Designing a helical minibinder against a bacterial YcgL domain

How do you hold on to an exposed stretch of β-strand? It presents greasy side chains that prefer to be covered, backbone groups that need hydrogen-bond partners, and charged residues along its margins. That is our problem on the YcgL domain-containing protein IMCC3088_283, which we approach with a 63-residue, three-helix binder. Every structure and effect here is a prediction, and none rests on a binding measurement.

Here is the target: MLTQIYASDRKPGYYLYVPKDANLQDLPEALIKPLGALRKSLLLMITPAQKLANADPVKVLESLTERGFYLQLPPKDDPLEALYS

And here is our starting binder: GPELSPEEVAERKANAQKVFDYLLKEGDEEELREFFPQMIGNAHNPELREFYKKLKKKWKAAQ

Predicted starting complex, target first:
């Protein structure tokens, strides 16, 4: 699945995954509003075998198919990122 | 974050090649214009950044 990844400046370490063709206005306000401004970070072709740094590609694909998005939180092993989550 | 391993770099290159080939096939000129600044601008790994620049040169040469 061709997937657009957005970074949130308001919530460092948060990444929003959506299908490339997604209209962000179709996503829940409760998801989008806390993230603030989003910038395009990475465009990936995600498959079940695609290695992702802090996400399970199978779970990402399920979320994209079923909900139209996947929200990646920062890893809790990073004390600085944990403070912002 | 941790440095990318050689295997992760190779996977990122292969993935970027797949995306590039897809966008060329679809004829999505606007997305290609957005793709390269996005990928180059966010690549902190020098090998990945140079690979993306190489794909951009191939795109510009073929136009």
């Amino acid at each position: 699945m061709l997937t657009q990844i957005y970074a949130s400046d308001r919530k460092p370490g948060y990444y929003l995954y959506v299908p490339k063709d997604a209209n962000l206005q179709d996503l829940p306000e409760a998801l989008i509003k806390p993230l603030g401004a989003l910038r395009k970070s990475l465009l990936l072709m995600i498959t079940p075998a695609q290695k992702l740094a802090n996400a399970d590609p199978v779970k990402v694909l399920e979320s994209l198919t079923e909900r139209g998005f996947y929200l990646q939180l920062p890893p809790k092993d990073d004390p600085l990122e944990a403070l912002y989550s | 974050g941790p440095e990318l391993s050689p295997e992760e770099v190779a996977e990122r290159k292969a993935n970027a090649q797949k995306v590039f080939d897809y966008l060329l096939k679809e004829g999505d000129e606007e997305e290609l214009r957005e793709f390269f600044p996005q990928m180059i601008g966010n690549a902190h790994n020098p090998e990945l950044r140079e690979f993306y620049k190489k794909l951009k040169k191939k795109w510009k040469a073929a136009q």

The site centres on the target's strand from Arg39 to Met45 and the loop beyond it. Each step edits the running best, which at first is the starting binder.

Step 1. We begin with N15H+D28T. The binder's Asn15, in helix 1, lies against target Leu44 and Met45 and hydrogen-bonds to the Met45 backbone and Gln50; its loop residue Asp28 has no lasting contact. Bearing these edits, the binder is predicted to bind far less strongly. No reliable complex emerges. A ring may be too bulky so near the strand, though the loop edit could also matter.

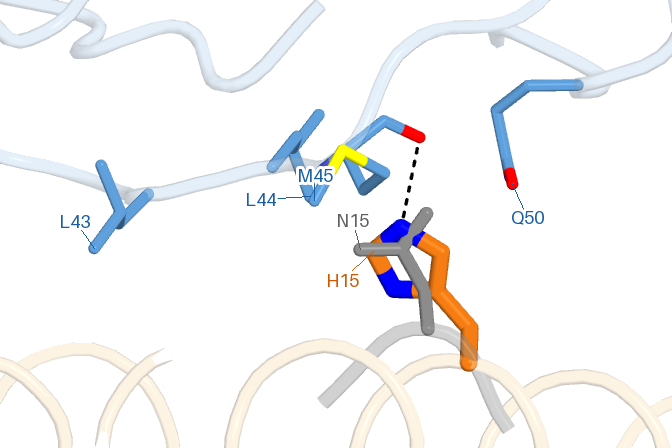
N15H beside target Leu44, Met45 and Gln50, with the old side chain gray, the new one orange and target residues blue. The close-ups each come from a single predicted structure, whose polar contacts are dashed; some don't hold up in repeat predictions, and the text doesn't count them.

Step 2. Next comes E11Q+N15E+E31A+E34V. Besides Asn15, this replaces three binder glutamates: Glu11 touches target Lys51, Glu31 touches Lys20, and Glu34 forms a salt bridge with Lys40. The variant is likely much looser than the running best, and its placement is uncertain. Removing acids from beside three lysines could be costly, but four edits share the blame.

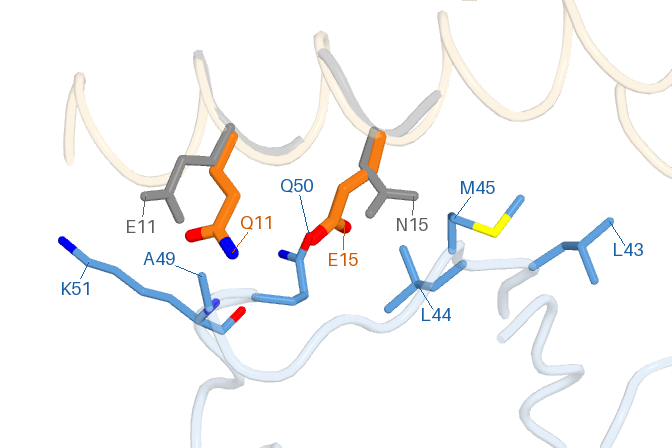
N15E and E11Q, overlaid on the earlier pose, near target Met45, Gln50 and Lys51.

Step 3. Now consider N15H+L23Y+D28E+F35P. Along with positions 15 and 28, this alters the binder's Leu23, which grazes target Leu2 and Leu43, and Phe35, which rests on Leu43. Predicted affinity drops steeply, with no dependable docking. Proline probably disrupts helix 2, and His15 is again a suspect.

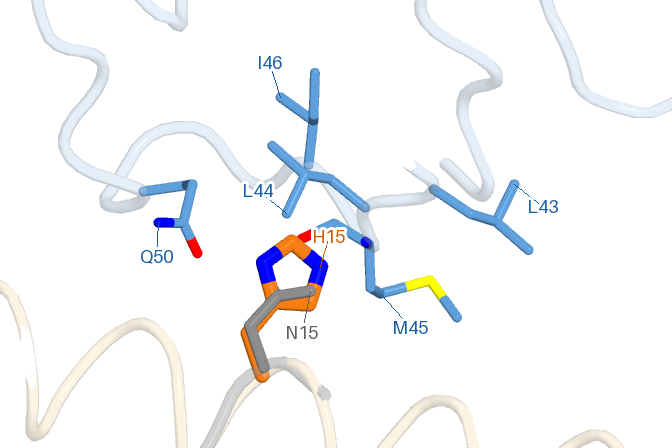
N15H, overlaid on the earlier pose, near target Leu44, Met45 and Gln50.

Step 4. E11S changes the helix 1 glutamate that leans on target Lys51. With this edit, the binder is predicted to bind more strongly. Ser11 hydrogen-bonds to target Gln50, and the binder's Asn15 now packs against Gln50 too. A short hydroxyl side chain seems to let the helix settle against this loop. We carry E11S forward.

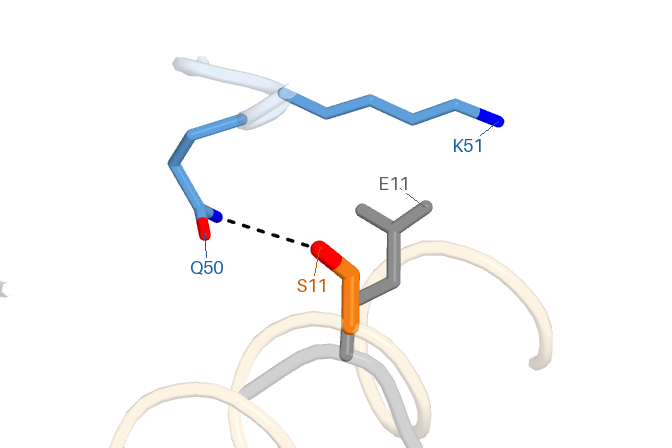
E11S with target Gln50 and Lys51.

Step 5. We turn to E7Q+N42K. The binder's Glu7 forms a salt bridge with target Lys51, while its Asn42 hydrogen-bonds to the backbone of Lys40 and Ser41. This variant is likely far looser than the running best. We get no trustworthy structure, but lysine cannot both donate and accept hydrogen bonds as an amide does, and it brings positive charge toward target Arg39 and Lys40. Neutralizing Glu7 may contribute.

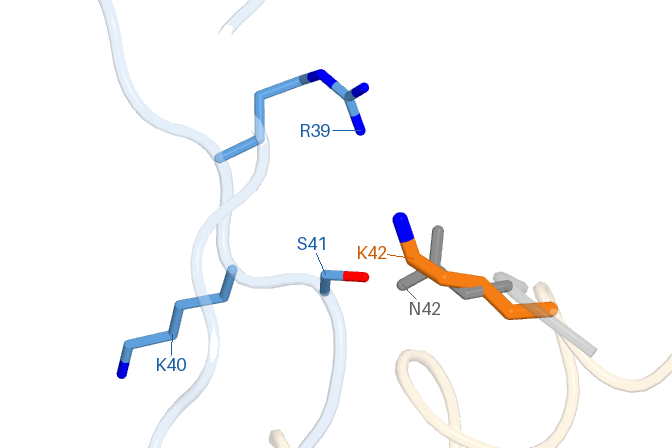
N42K near target Arg39, Lys40 and Ser41.

Step 6. Take S11Q+R12V+V19D+Q38E. The binder's Ser11 bonds to target Gln50, Arg12 brushes Leu42, and Val19 nestles among Leu2, Leu43, Leu44 and Met45. Its Gln38 lies along target residues 40 to 42, hydrogen-bonding to Gln4 and the Leu42 backbone. Expected affinity falls sharply, and the binding geometry is unresolved. Burying aspartate in a hydrophobic patch is one plausible cause among several.

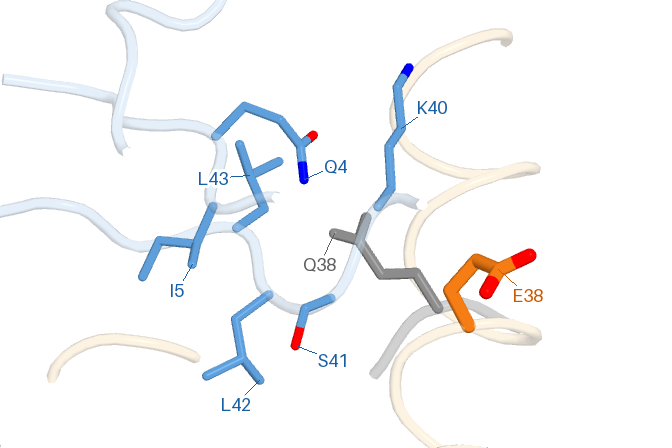
Q38E, overlaid on the earlier pose, near target Gln4 and Lys40 to Leu43.

Step 7. N15E+E31I+Q38D+M39A replaces both Asn15 and Gln38. It also removes the binder's Glu31, now touching target Leu43 and paired with Lys20, and Met39, which covers Leu42. So edited, the binder is predicted to bind much less strongly and finds no convincing position. Swapping two amides for acids removes hydrogen-bond donors facing the strand, which may explain part of the loss.

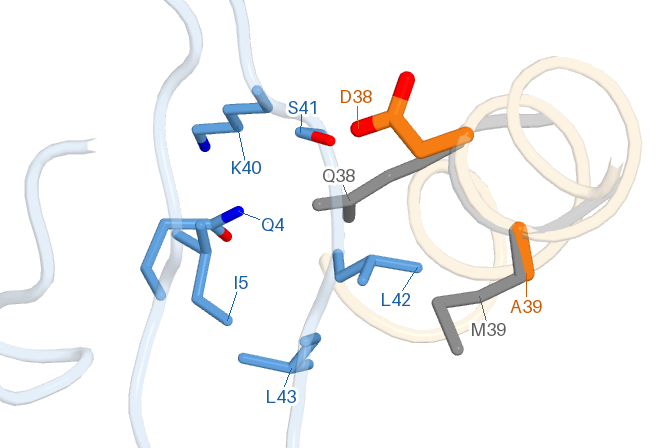
Q38D and M39A, overlaid on the earlier pose, near target Gln4, Leu42 and Leu43.

Step 8. E34A+M39F alters two helix 2 residues, the partners of target Lys40 and Leu42 respectively. The variant is likely far looser than the running best, with no credible arrangement of the chains. The missing salt bridge could be responsible, as could a rigid ring replacing flexible methionine.

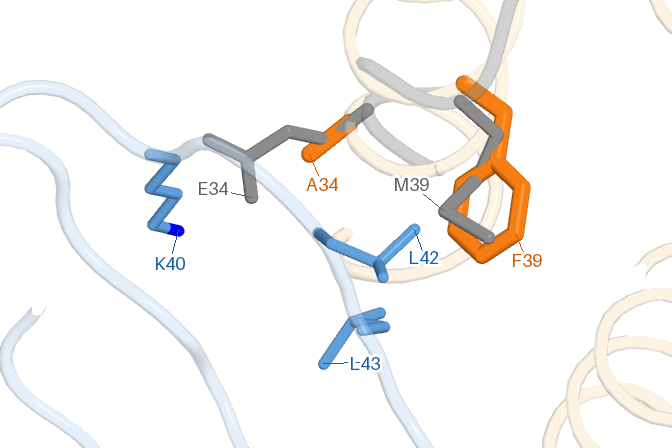
M39F and E34A with target Lys40, Leu42 and Leu43.

Step 9. F35I+M39Y changes the binder residues covering target Leu43 and Leu42. Predicted affinity goes down. Ile35 still meets Leu43, and Tyr39 touches both leucines and hydrogen-bonds to the Leu43 backbone. However, the binder's Gln38 stops packing on Leu42, and Asn42 loses its bond to the Lys40 backbone. The new contacts apparently come at the neighbours' expense.

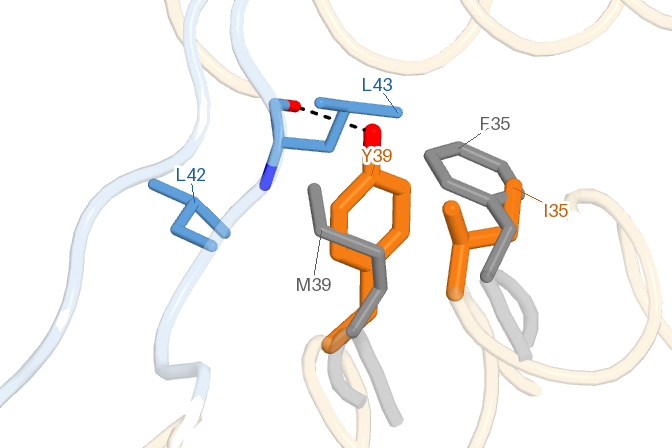
M39Y and F35I with target Leu42 and Leu43.

Step 10. E7V+F35W replaces the acid paired with target Lys51 and the ring on target Leu43. Carrying both edits, the binder is predicted to bind far less strongly. Val7 makes no steady contact, while Trp35 still reaches Leu43. The lost salt bridge is the visible change, though tryptophan's bulk may also count.

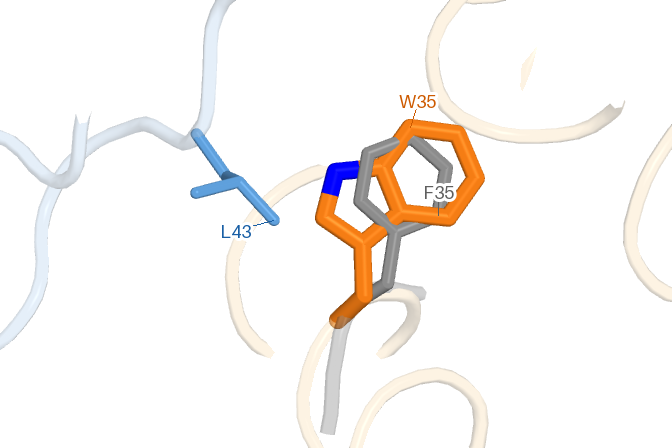
F35W beside target Leu43.

Step 11. With E7V+E31N+F35L+Q38E, we change the binder's partners for target Lys51, Lys20 and Leu43, plus the glutamine bonded to Gln4 and the strand. The result is likely much looser than the running best, and no pose can be trusted. Losing two salt bridges and an amide donor together may simply be too much.

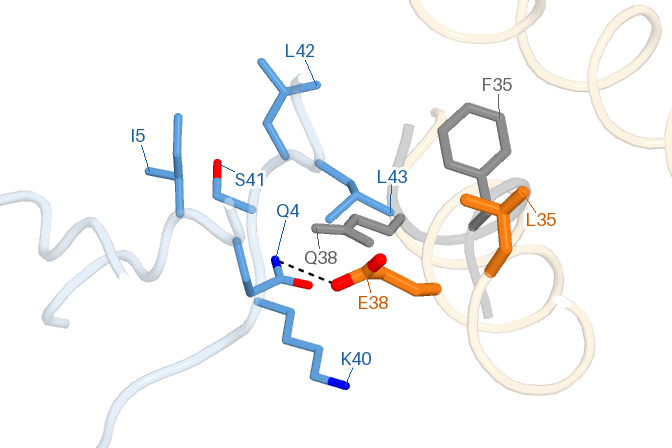
Q38E and F35L near target Gln4 and Lys40 to Leu43.

Step 12. E7Y+L23K+E31N+F35Y again replaces the acids facing target Lys51 and Lys20, along with the binder's Leu23 and Phe35, both beside target Leu43. Computed affinity plunges, leaving the complex ill defined. Besides losing charge pairs, the binder gains polar groups next to a hydrophobic patch, and either could hurt.

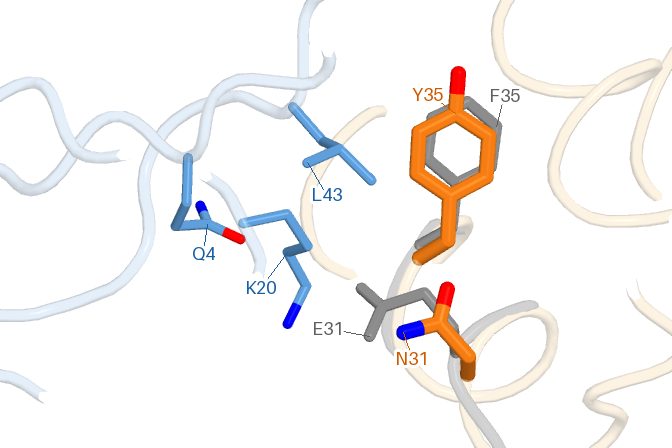
E31N and F35Y, overlaid on the earlier pose, near target Gln4, Lys20 and Leu43.

Step 13. Q38L replaces the helix 2 amide that bonds to target Gln4 and the Leu42 backbone. Bearing this edit alone, the binder is predicted to bind less strongly. Leu38 still lies along target residues 40 to 42, but both hydrogen bonds disappear, and the binder's Glu31 slips off Leu43. We infer that packing alone is not enough here.

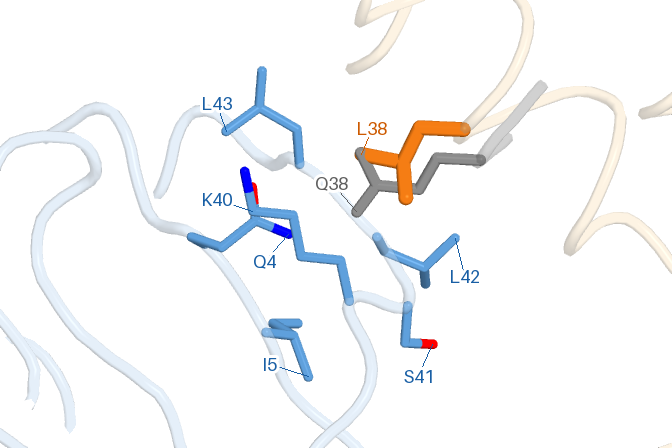
Q38L with target Gln4 and Lys40 to Leu43.

Step 14. N15Y+E31V changes the asparagine bonded to target Met45 and Gln50, and the glutamate paired with target Lys20. The variant is likely far looser than the running best, without a dependable structure. Like histidine and glutamate, tyrosine may crowd position 15, although the charge pair is also gone.

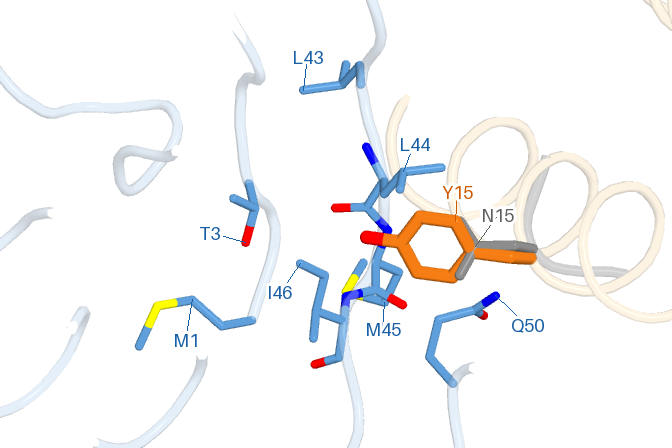
N15Y, overlaid on the earlier pose, near target Leu44, Met45 and Gln50.

Step 15. A14E+N15S pairs another replacement of Asn15, the partner of target Met45 and Gln50, with one of Ala14, which has no stable contact. Predicted affinity goes up. Ser15 keeps only the bond to the Met45 backbone, and Glu14 stays clear of the target. Elsewhere, the binder's Glu8 gains packing and a backbone hydrogen bond at target Ala53, and Ser11 bonds to the Lys51 backbone. A smaller residue may let helix 1 draw closer, though the edits are not separated. Both carry forward.

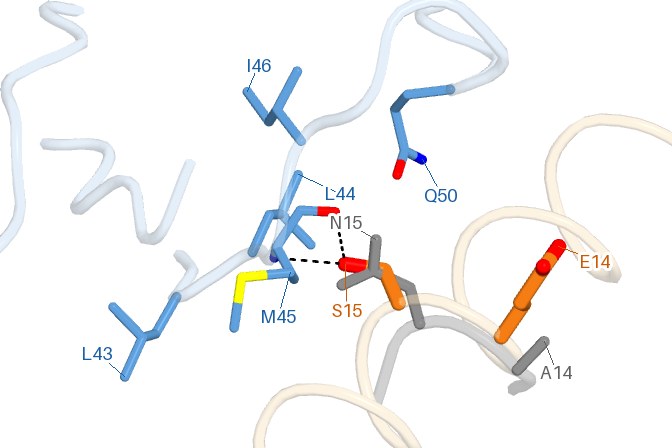
N15S and A14E near target Leu44, Met45 and Gln50.

Step 16. Consider E8V+K18M+E31D+A62L. The binder's Glu8 touches target Lys51 and Ala53, bonding to the latter's backbone; Lys18 lies on Met45; Glu31 pairs with Lys20; and Ala62, in helix 3, has no regular contact. With these edits, the binder is predicted to bind more strongly. Val8 keeps the packing without the hydrogen bond, Met18 covers Met45, and Leu62 remains off the interface. Asp31 retains the salt bridge, despite sitting near target Asp21. More hydrophobic contact may outweigh those costs, but no single edit can claim the gain. We keep all four.

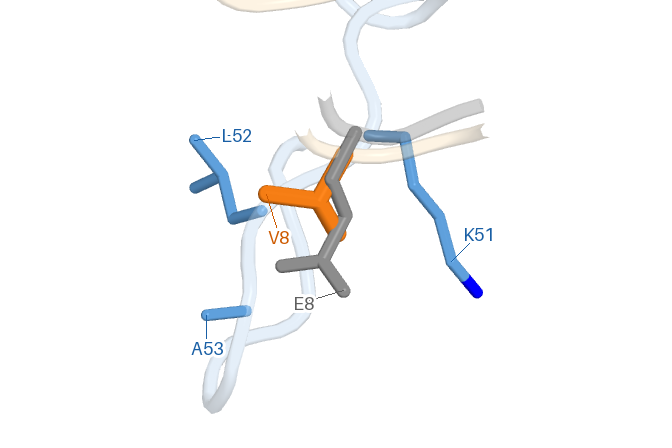
E8V with target Lys51, Leu52 and Ala53.

The overall best carries E8V+S11's parent edit E11S+A14E+N15S+K18M+E31D+A62L, and is predicted to bind far more strongly than the start, with a confidently modelled interface.

Its sequence is: GPELSPEVVASRKESAQMVFDYLLKEGDEEDLREFFPQMIGNAHNPELREFYKKLKKKWKALQ

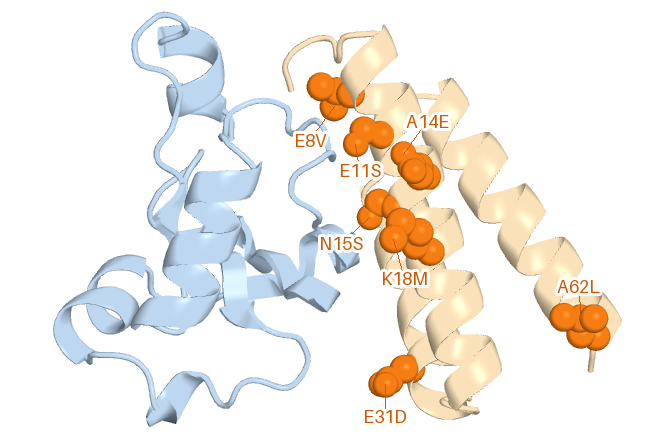
The final complex, with the target pale blue, the binder pale orange and side chains that differ from the start as orange spheres.

So what does this target want? On helix 1, the predictions favor small hydrogen-bonding side chains: Ser11 for target Gln50 and the Lys51 backbone, and Ser15 for the Met45 backbone. Around them they favor hydrophobic cover, with Val8 by target Ala53 and Met18, Val19 and Tyr22 over the patch containing Leu2 and Met45.

On helix 2, they favor the amides Gln38 and Asn42 along the strand's backbone, Phe35 and Met39 over target Leu43 and Leu42, and acids at positions 31 and 34 facing target Lys20 and Lys40.

They argue against bulk at binder position 15, charge at 19, proline at 35, aromatic rings at 39, and giving up the amides or acids of helix 2. Variants lacking Glu7 also fare poorly, although it is not among the final contacts. Only E11S and Q38L stand alone as single edits, so the clearest predicted lessons are serine at 11 and glutamine at 38; the rest are inferences from combinations.